Target, cyclic pyranopterin monophosphate synthase from an Acidobacteriota bacterium: MSLTHLDEKGKVKMVDVSEKQTTTRTAVSRGSIAFSKQVAESLRKQPNTSKGNIFECARVAGIMAAKRTSELIPMCHPLVISSVKLEFDWLGDSVWAECSVKCEGKTGVEMEALHGTSVALLTLYDMTKALGKESVISDLHLVSKTGGKSGIWHKEKEKSTT

Starting design, a 68-residue minibinder: GKIDEFIALIEDSDLDEDVKEVLKDLAEKAKNTDDPEERYSLLKTAVYLFQHYNGTYDPGLFDYLYNQ

Predicted structure:
């Protein structure tokens, strides 16, 4: 596998997207935040703070982050994003966050999805840190993407031995 | 009513369209719930996020919307 970010003189170059076709592109990313059992029980019962519901605040923060990704990640192109959706669900004493991004464009939106998930999780951390500093953000990863040259991609599922 | 005024304010703002949809949904749910604790939480969230991202501050907005 060769380095594709170098020209014939070995200098860094930006990827040229002028010849790529505009298509509908999607990406889905996930990550989790783990709490202690005591904190998780408290949050399931009362997910509100003086500033609002932690999940709705994280949802809006994730939407904004996904749409501002090109401002922060230098190799990401500015995109007109059609939609951003965040979902949250409990899994044991952890919350998973899932960010789904859709655009019409020439580049994929996997970084937008990853960034939206990341900031949503950081917002959950921030809004719950008064309950304890032991929470752990983990498992940030791409789940799927569509609309690129290679078609549909999904993270490989573990065989159903579990 | 007052919550309908807030929904119009959200719609007329320069906020991101996906954010507007989240905030309008919160406000609509607050309008339609019979549970005072749920209404409080929904309006508190919507007002806080609206003011934060819109870059405005009206210290009486929440009380105006919550108290009829």
């Amino acid at each position: 596998m060769s380095l594709t970010h170098l020209d014939e003189k070995g200098k860094v170059k930006m990827v040229d997207v002028s010849e790529k076709q505009t298509t509908t592109r999607t990406a889905v990313s996930r990550g989790s935040i783990a709490f202690s059992k005591q904190v998780a029980e408290s949050l399931r019962k009362q997910p509100n703070t003086s500033k609002g519901n932690i999940f709705e605040c994280a949802r809006v923060a994730g939407i904004m982050a996904a749409k501002r990704t090109s401002e922060l990640i230098p190799m990401c192109h500015p995109l007109v994003i059609s939609s951003v959706k965040l979902e949250f669900d409990w899994l044991g004493d952890s919350v998973w966050a899932e960010c789904s991004v859709k655009c019409e464009g020439k580049t994929g939106v996997e970084m937008e999805a990853l960034h939206g998930t990341s900031v949503a999780l950081l917002t959950l951390y921030d809004m719950t840190k008064a309950l304890g500093k032991e929470s752990v953000i983990s498992d940030l990863h791409l789940v799927s993407k569509t609309g690129g040259k290679s078609g549909i991609w999904h993270k490989e599922k573990e065989k159903s031995t579990t | 009513g007052k919550i309908d005024e807030f929904i119009a304010l959200i719609e007329d703002s320069d906020l991101d369209e996906d954010v507007k949809e989240v905030l309008k949904d919160l406000a609509e749910k607050a309008k339609n719930t019979d549970d005072p604790e749920e209404r409080y939480s929904l309006l508190k969230t919507a007002v806080y996020l609206f003011q934060h991202y819109n870059g405005t501050y009206d210290p009486g907005l929440f009380d105006y919307l919550y108290n009829q």

The target site centers on a helix bearing nonpolar Cys57, Val60, Ile63 and Met64 among charged Glu56, Arg59, Lys67 and Arg68. Beside it lie a loop (Asn48 to Asn53) and a strand (Ser83 and Val84). The binder engages it mainly through helices 2 and 3. All structures and outcomes here are computed predictions, untested by experiment. Each step modifies the parent, the best design so far.

## Step 1: Leu26Ala + Ser41Leu

Binder Leu26, in helix 2, rests against target Glu56, and Ser41, in helix 3, hydrogen-bonds to target Asn48. The pair is predicted to be strongly unfavorable for binding. No reliable binding pose emerges, so neither swap can be singled out.

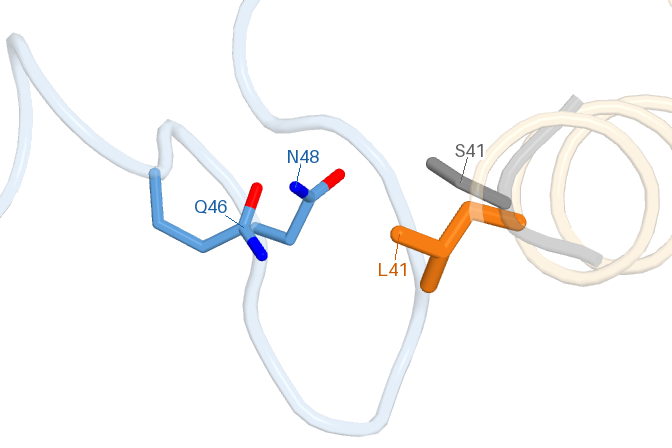
Ser41Leu near target Gln46 and Asn48, with the old side chain gray, the new one orange and target residues blue. Here and below, any dashes link polar atoms that lie close in one sampled model; a bond that most other predictions lack is treated as absent in the text.

## Step 2: Asp16Lys + Tyr48Glu

Asp16, in a binder loop, forms a salt bridge with target Lys67, while Tyr48, in helix 3, touches target Lys51. Carrying both swaps, the binder is expected to bind far worse than the parent. Its placement becomes uncertain, though repulsion between the new lysine and target Lys67 may contribute.

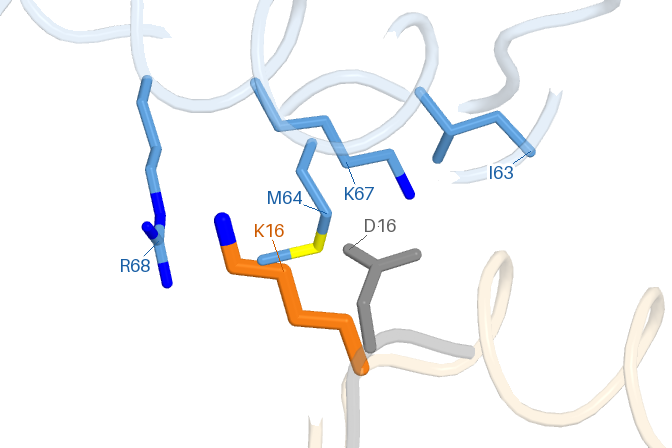
Asp16Lys, overlaid on the parent's pose, near target Met64, Lys67 and Arg68.

## Step 3: Val19Thr

Binder Val19, in helix 2, sits against target Val60, Ile63 and Met64. Relative to the parent, Val19Thr gives a much poorer predicted binder, with no dependable pose. Threonine is similar in size, so the likely cost is putting a hydroxyl against a nonpolar patch.

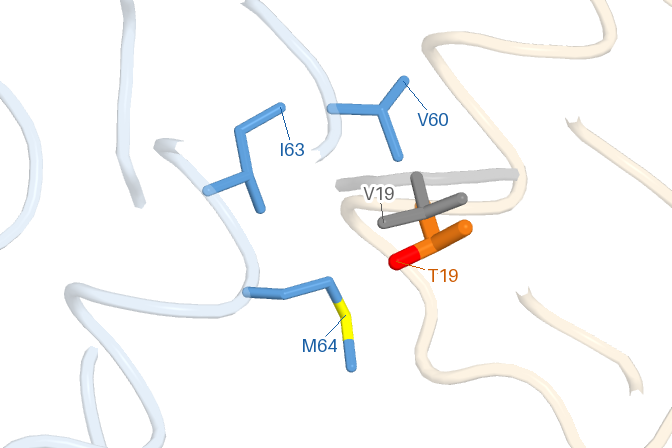
Val19Thr, overlaid on the parent's pose, with target Val60, Ile63 and Met64.

## Step 4: Leu26Arg

Binder Leu26 contacts target Glu56. Arginine here is computed to be highly unfavorable, and the complex cannot be modelled with confidence. Despite the nearby negative charge, leucine's nonpolar packing may matter more than a possible salt bridge.

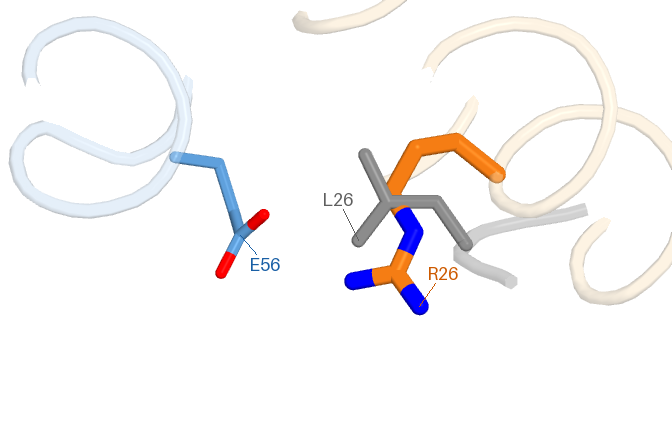
Leu26Arg beside target Glu56.

## Step 5: Val19Tyr + Leu49Phe

Binder Val19 meets the nonpolar patch, and Leu49, in helix 3, covers target Cys57 and Val60. With both swaps, the binder is predicted to bind worse than the parent. Phe49 keeps those partners, but the pose shifts and Tyr19 lies on target Met64 and Arg68. Binder Asp16 trades its salt bridge to target Lys67 for one to Arg68. The larger rings may not fit the original arrangement.

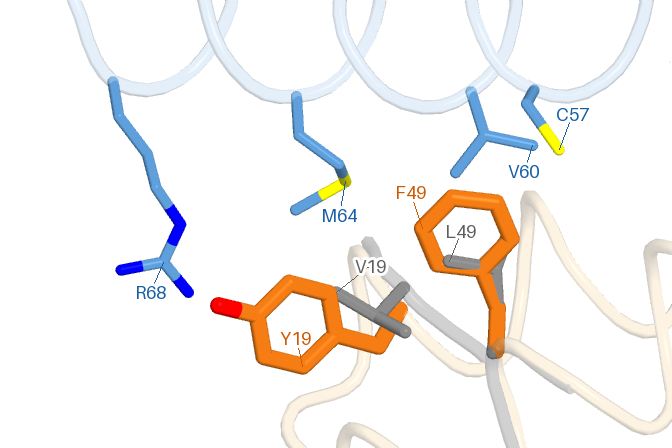
Val19Tyr + Leu49Phe with target Cys57, Val60, Met64 and Arg68, the parent overlaid on the new pose.

## Step 6: Glu17Pro + Ser41Asn

Binder Glu17 has no stable target contact, while Ser41 hydrogen-bonds to target Asn48. The pair makes a better predicted binder, which becomes the parent. Pro17 also lacks a stable contact, and Asn41 now packs against target Asn48. Proline may steady the start of helix 2, but the two contributions cannot be separated.

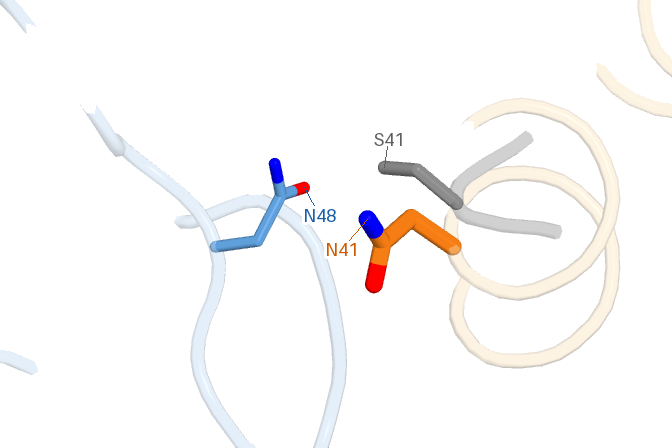
Ser41Asn beside target Asn48.

## Step 7: Val22Phe + Lys44Leu

Binder Val22, in helix 2, contacts target Arg59 and Val60, while Lys44, in helix 3, grazes target Ser50 and Lys51. The swaps are predicted to be very unfavorable and leave no reliable pose. Crowding by phenylalanine is plausible, although neither swap is tried alone.

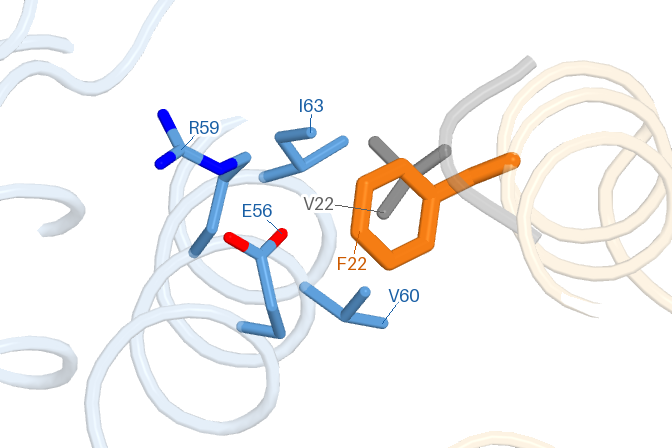
Val22Phe among target Glu56, Arg59, Val60 and Ile63.

## Step 8: Asp18Leu + Tyr48His

Binder Asp18, in helix 2, touches target Ile63, pairs with Lys67 and hydrogen-bonds to the Val84 backbone. Binder Tyr48 now only brushes target Lys51. Carrying these swaps, the binder is expected to bind much like the parent, which is retained. Leu18 lies against target Ile63, Lys67, Ser83 and Val84, and His48 against target Lys51. Added packing may offset the lost polar bonds.

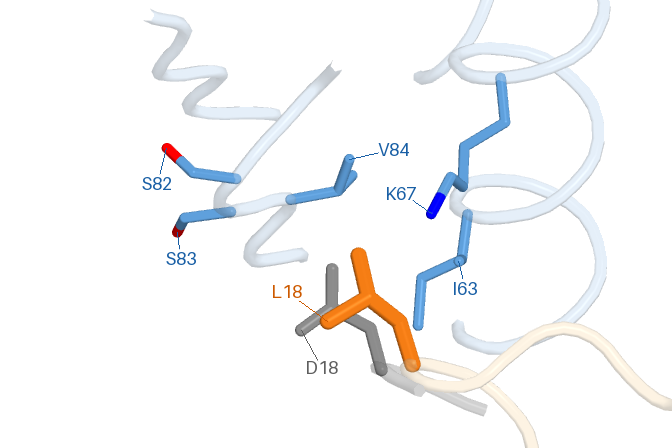
Asp18Leu with target Ile63, Lys67, Ser83 and Val84.

## Step 9: Leu26Lys + Leu49Phe

Binder Leu26 meets target Glu56, and Leu49 meets target Cys57 and Val60. Relative to the parent, the pair yields a far poorer predicted binder, with no trustworthy pose. The result echoes Leu26Arg, though Phe49 may share the cost.

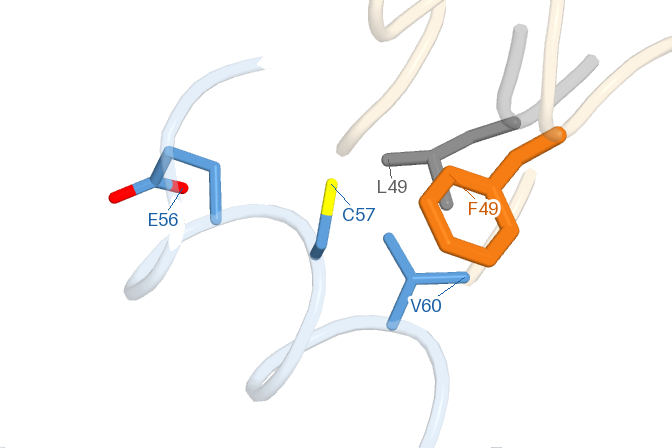
Leu49Phe near target Glu56, Cys57 and Val60.

## Step 10: Asn41Tyr

Binder Asn41 rests on target Asn48. Asn41Tyr is roughly neutral for predicted binding and is not kept. Tyrosine touches the same residue, suggesting room for a ring but little to gain from one.

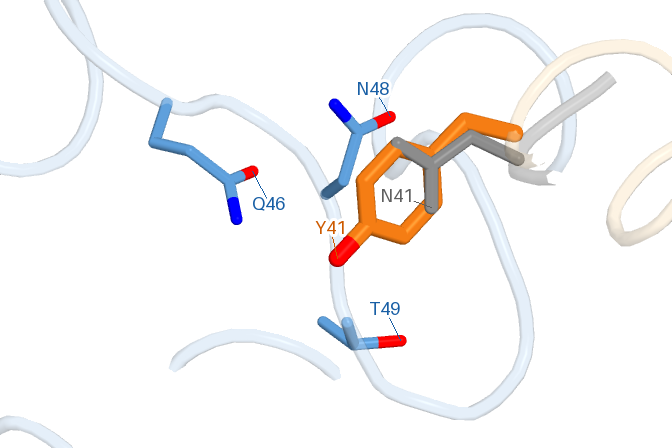
Asn41Tyr near target Gln46, Asn48 and Thr49.

## Step 11: Val19Glu + Leu49Phe

Binder Val19 and Leu49 both cover the target helix's nonpolar face. With these swaps, the binder is modelled to bind far worse than the parent. Phe49 keeps leucine's partners, while Glu19 gains a salt bridge to target Arg68 but leaves Val60 and Ile63. Binder Asp18 also loses its backbone hydrogen bond. The new charge pair apparently cannot repay these losses.

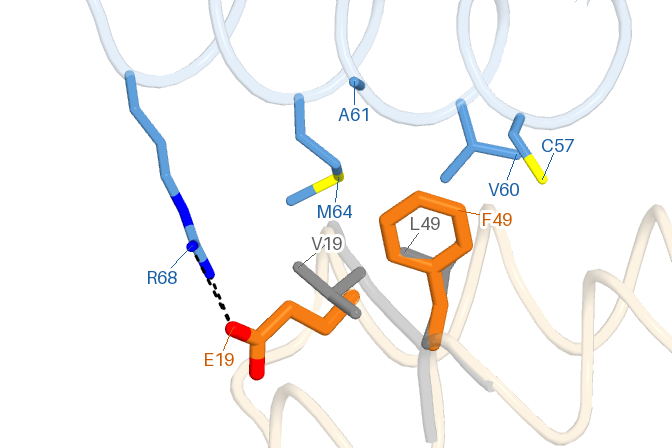
Val19Glu + Leu49Phe with target Cys57, Val60, Met64 and Arg68, the parent overlaid on the new pose.

## Step 12: Tyr48Asn

Binder Tyr48 makes only glancing contact with target Lys51. Tyr48Asn makes the design a better predicted binder and is carried forward. The new asparagine hydrogen-bonds to the backbone of target Lys51, so a short polar side chain probably suits this loop better than a loosely placed ring.

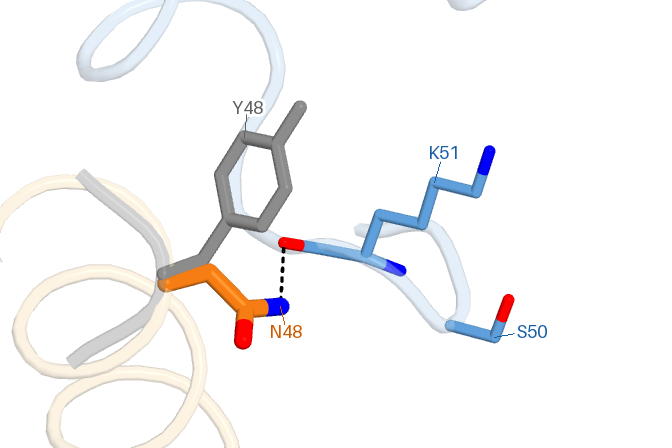
Tyr48Asn beside target Ser50 and Lys51.

## Step 13: Asp16Pro + Lys44Ile

Binder Asp16 touches target Met64 and forms a salt bridge with Lys67, while binder Lys44 skims target Ser50 to Gly52. The pair is predicted to be favorable and joins the parent. Pro16 keeps both neighbors without the salt bridge, and Ile44 settles against target Lys51. Proline may stiffen the binder loop, and isoleucine may replace charge repulsion with packing, but neither effect is isolated.

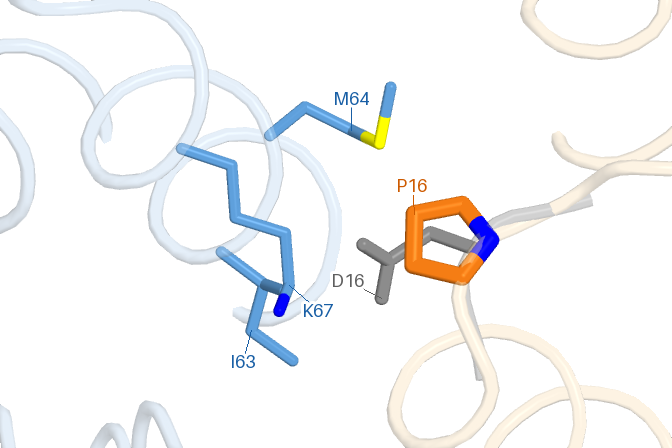
Asp16Pro near target Ile63, Met64 and Lys67.

## Step 14: Ile44Val

Binder Ile44 leans on target Lys51. Carrying valine, the binder is expected to bind about as well as the parent, so isoleucine stays. Val44 preserves the contact, suggesting that the extra carbon adds little.

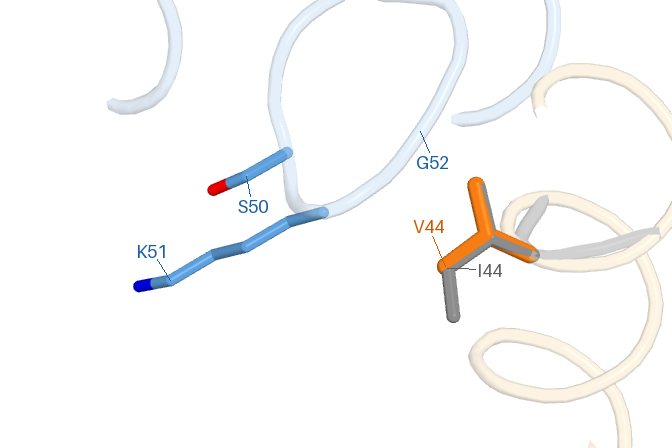
Ile44Val with target Ser50, Lys51 and Gly52.

## Step 15: Asp18Trp + Asn41Gln

Binder Asp18 bonds to target Lys67 and the Val84 backbone, and binder Asn41 touches target Asn48. Relative to the parent, the swaps produce a much poorer predicted binder. Gln41 adds a hydrogen bond to the target Thr49 backbone, while Trp18 covers target Val60, Ile63, Met64 and Lys67. The pose shifts, with binder Pro16 losing its contacts and Val19 leaving target Val60. The bulky indole may displace its neighbors.

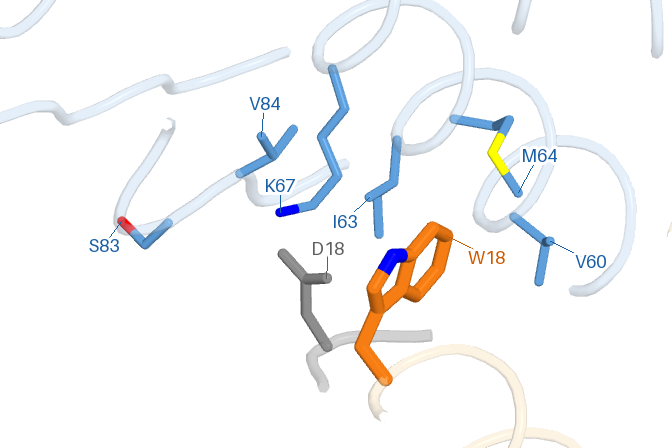
Asp18Trp among target Val60, Ile63, Met64, Lys67 and Val84.

## Step 16: Val19Phe + Tyr53Leu

Binder Val19 contacts target Val60, Ile63 and Met64, and Tyr53, in helix 3, shares target Val60 and Met64. The pair is computed to be strongly unfavorable. Both new residues keep these partners, but binder Pro16 loses target Met64 and Lys67. Phenylalanine may push the binder loop away, though losing tyrosine could also matter.

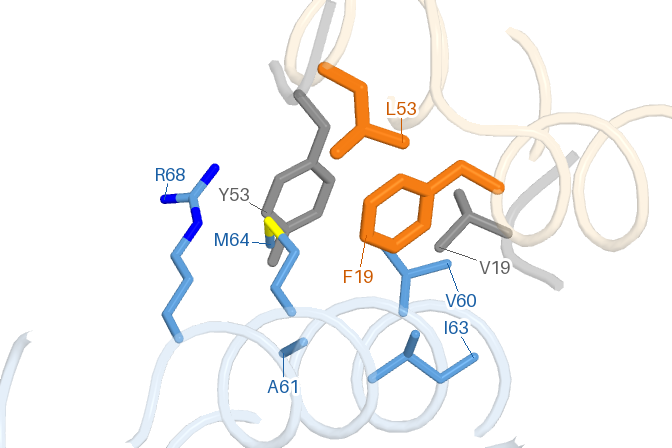
Val19Phe + Tyr53Leu with target Val60, Ile63 and Met64.

## Step 17: Ile44Glu

Binder Ile44 lies against target Lys51. Carrying Ile44Glu, the binder is predicted to bind far worse than the parent. Glu44 only grazes target Thr49 to Lys51 and forms no salt bridge. This contact probably depends on nonpolar packing against the lysine.

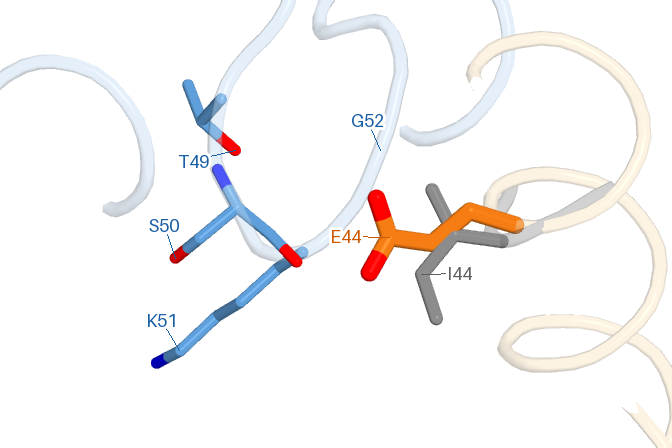
Ile44Glu near target Thr49, Ser50, Lys51 and Gly52.

## Final design

The best design comes from step 13. It carries Asp16Pro + Glu17Pro + Ser41Asn + Lys44Ile + Tyr48Asn, has a confidently modelled interface and is predicted to bind far better than the start.

Final sequence: GKIDEFIALIEDSDLPPDVKEVLKDLAEKAKNTDDPEERYNLLITAVNLFQHYNGTYDPGLFDYLYNQ

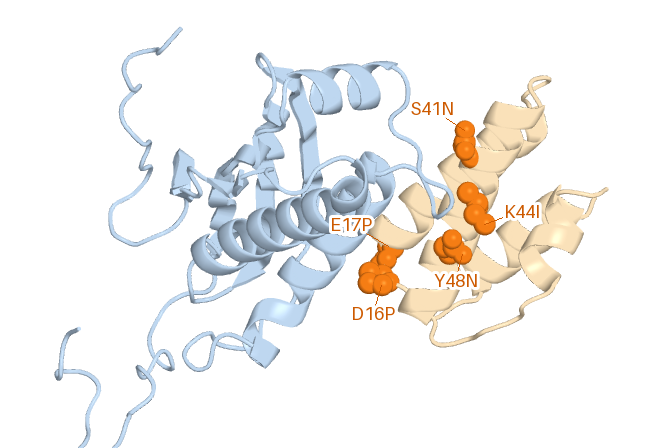
The final complex, with the target pale blue, the binder pale orange and side chains that differ from the start as orange spheres.

## What the target wants

The predictions favor a nonpolar core of binder Val19, Val22, Leu49 and Tyr53 around target Val60, with binder Leu26 against target Glu56. Every variant altering these positions lowers predicted binding, although only Val19Thr and Leu26Arg are tried alone. At one edge, binder Pro16 packs against target Met64 and Lys67, and binder Asp18 bonds to target Lys67 and Val84. Leucine at 18 is tolerated alongside Tyr48His.

Along the target loop, the models prefer isoleucine or valine at binder position 44 and asparagine at 48, which bonds to the target backbone, as does binder Thr45. Binder position 41 accepts asparagine or tyrosine.

The predictions argue against polar residues at binder position 19 and, less certainly, large rings at 18, 19, 22 or 49. They also disfavor replacing the nonpolar residues at 26 or 44 with charged ones, even when the target offers an opposite charge nearby.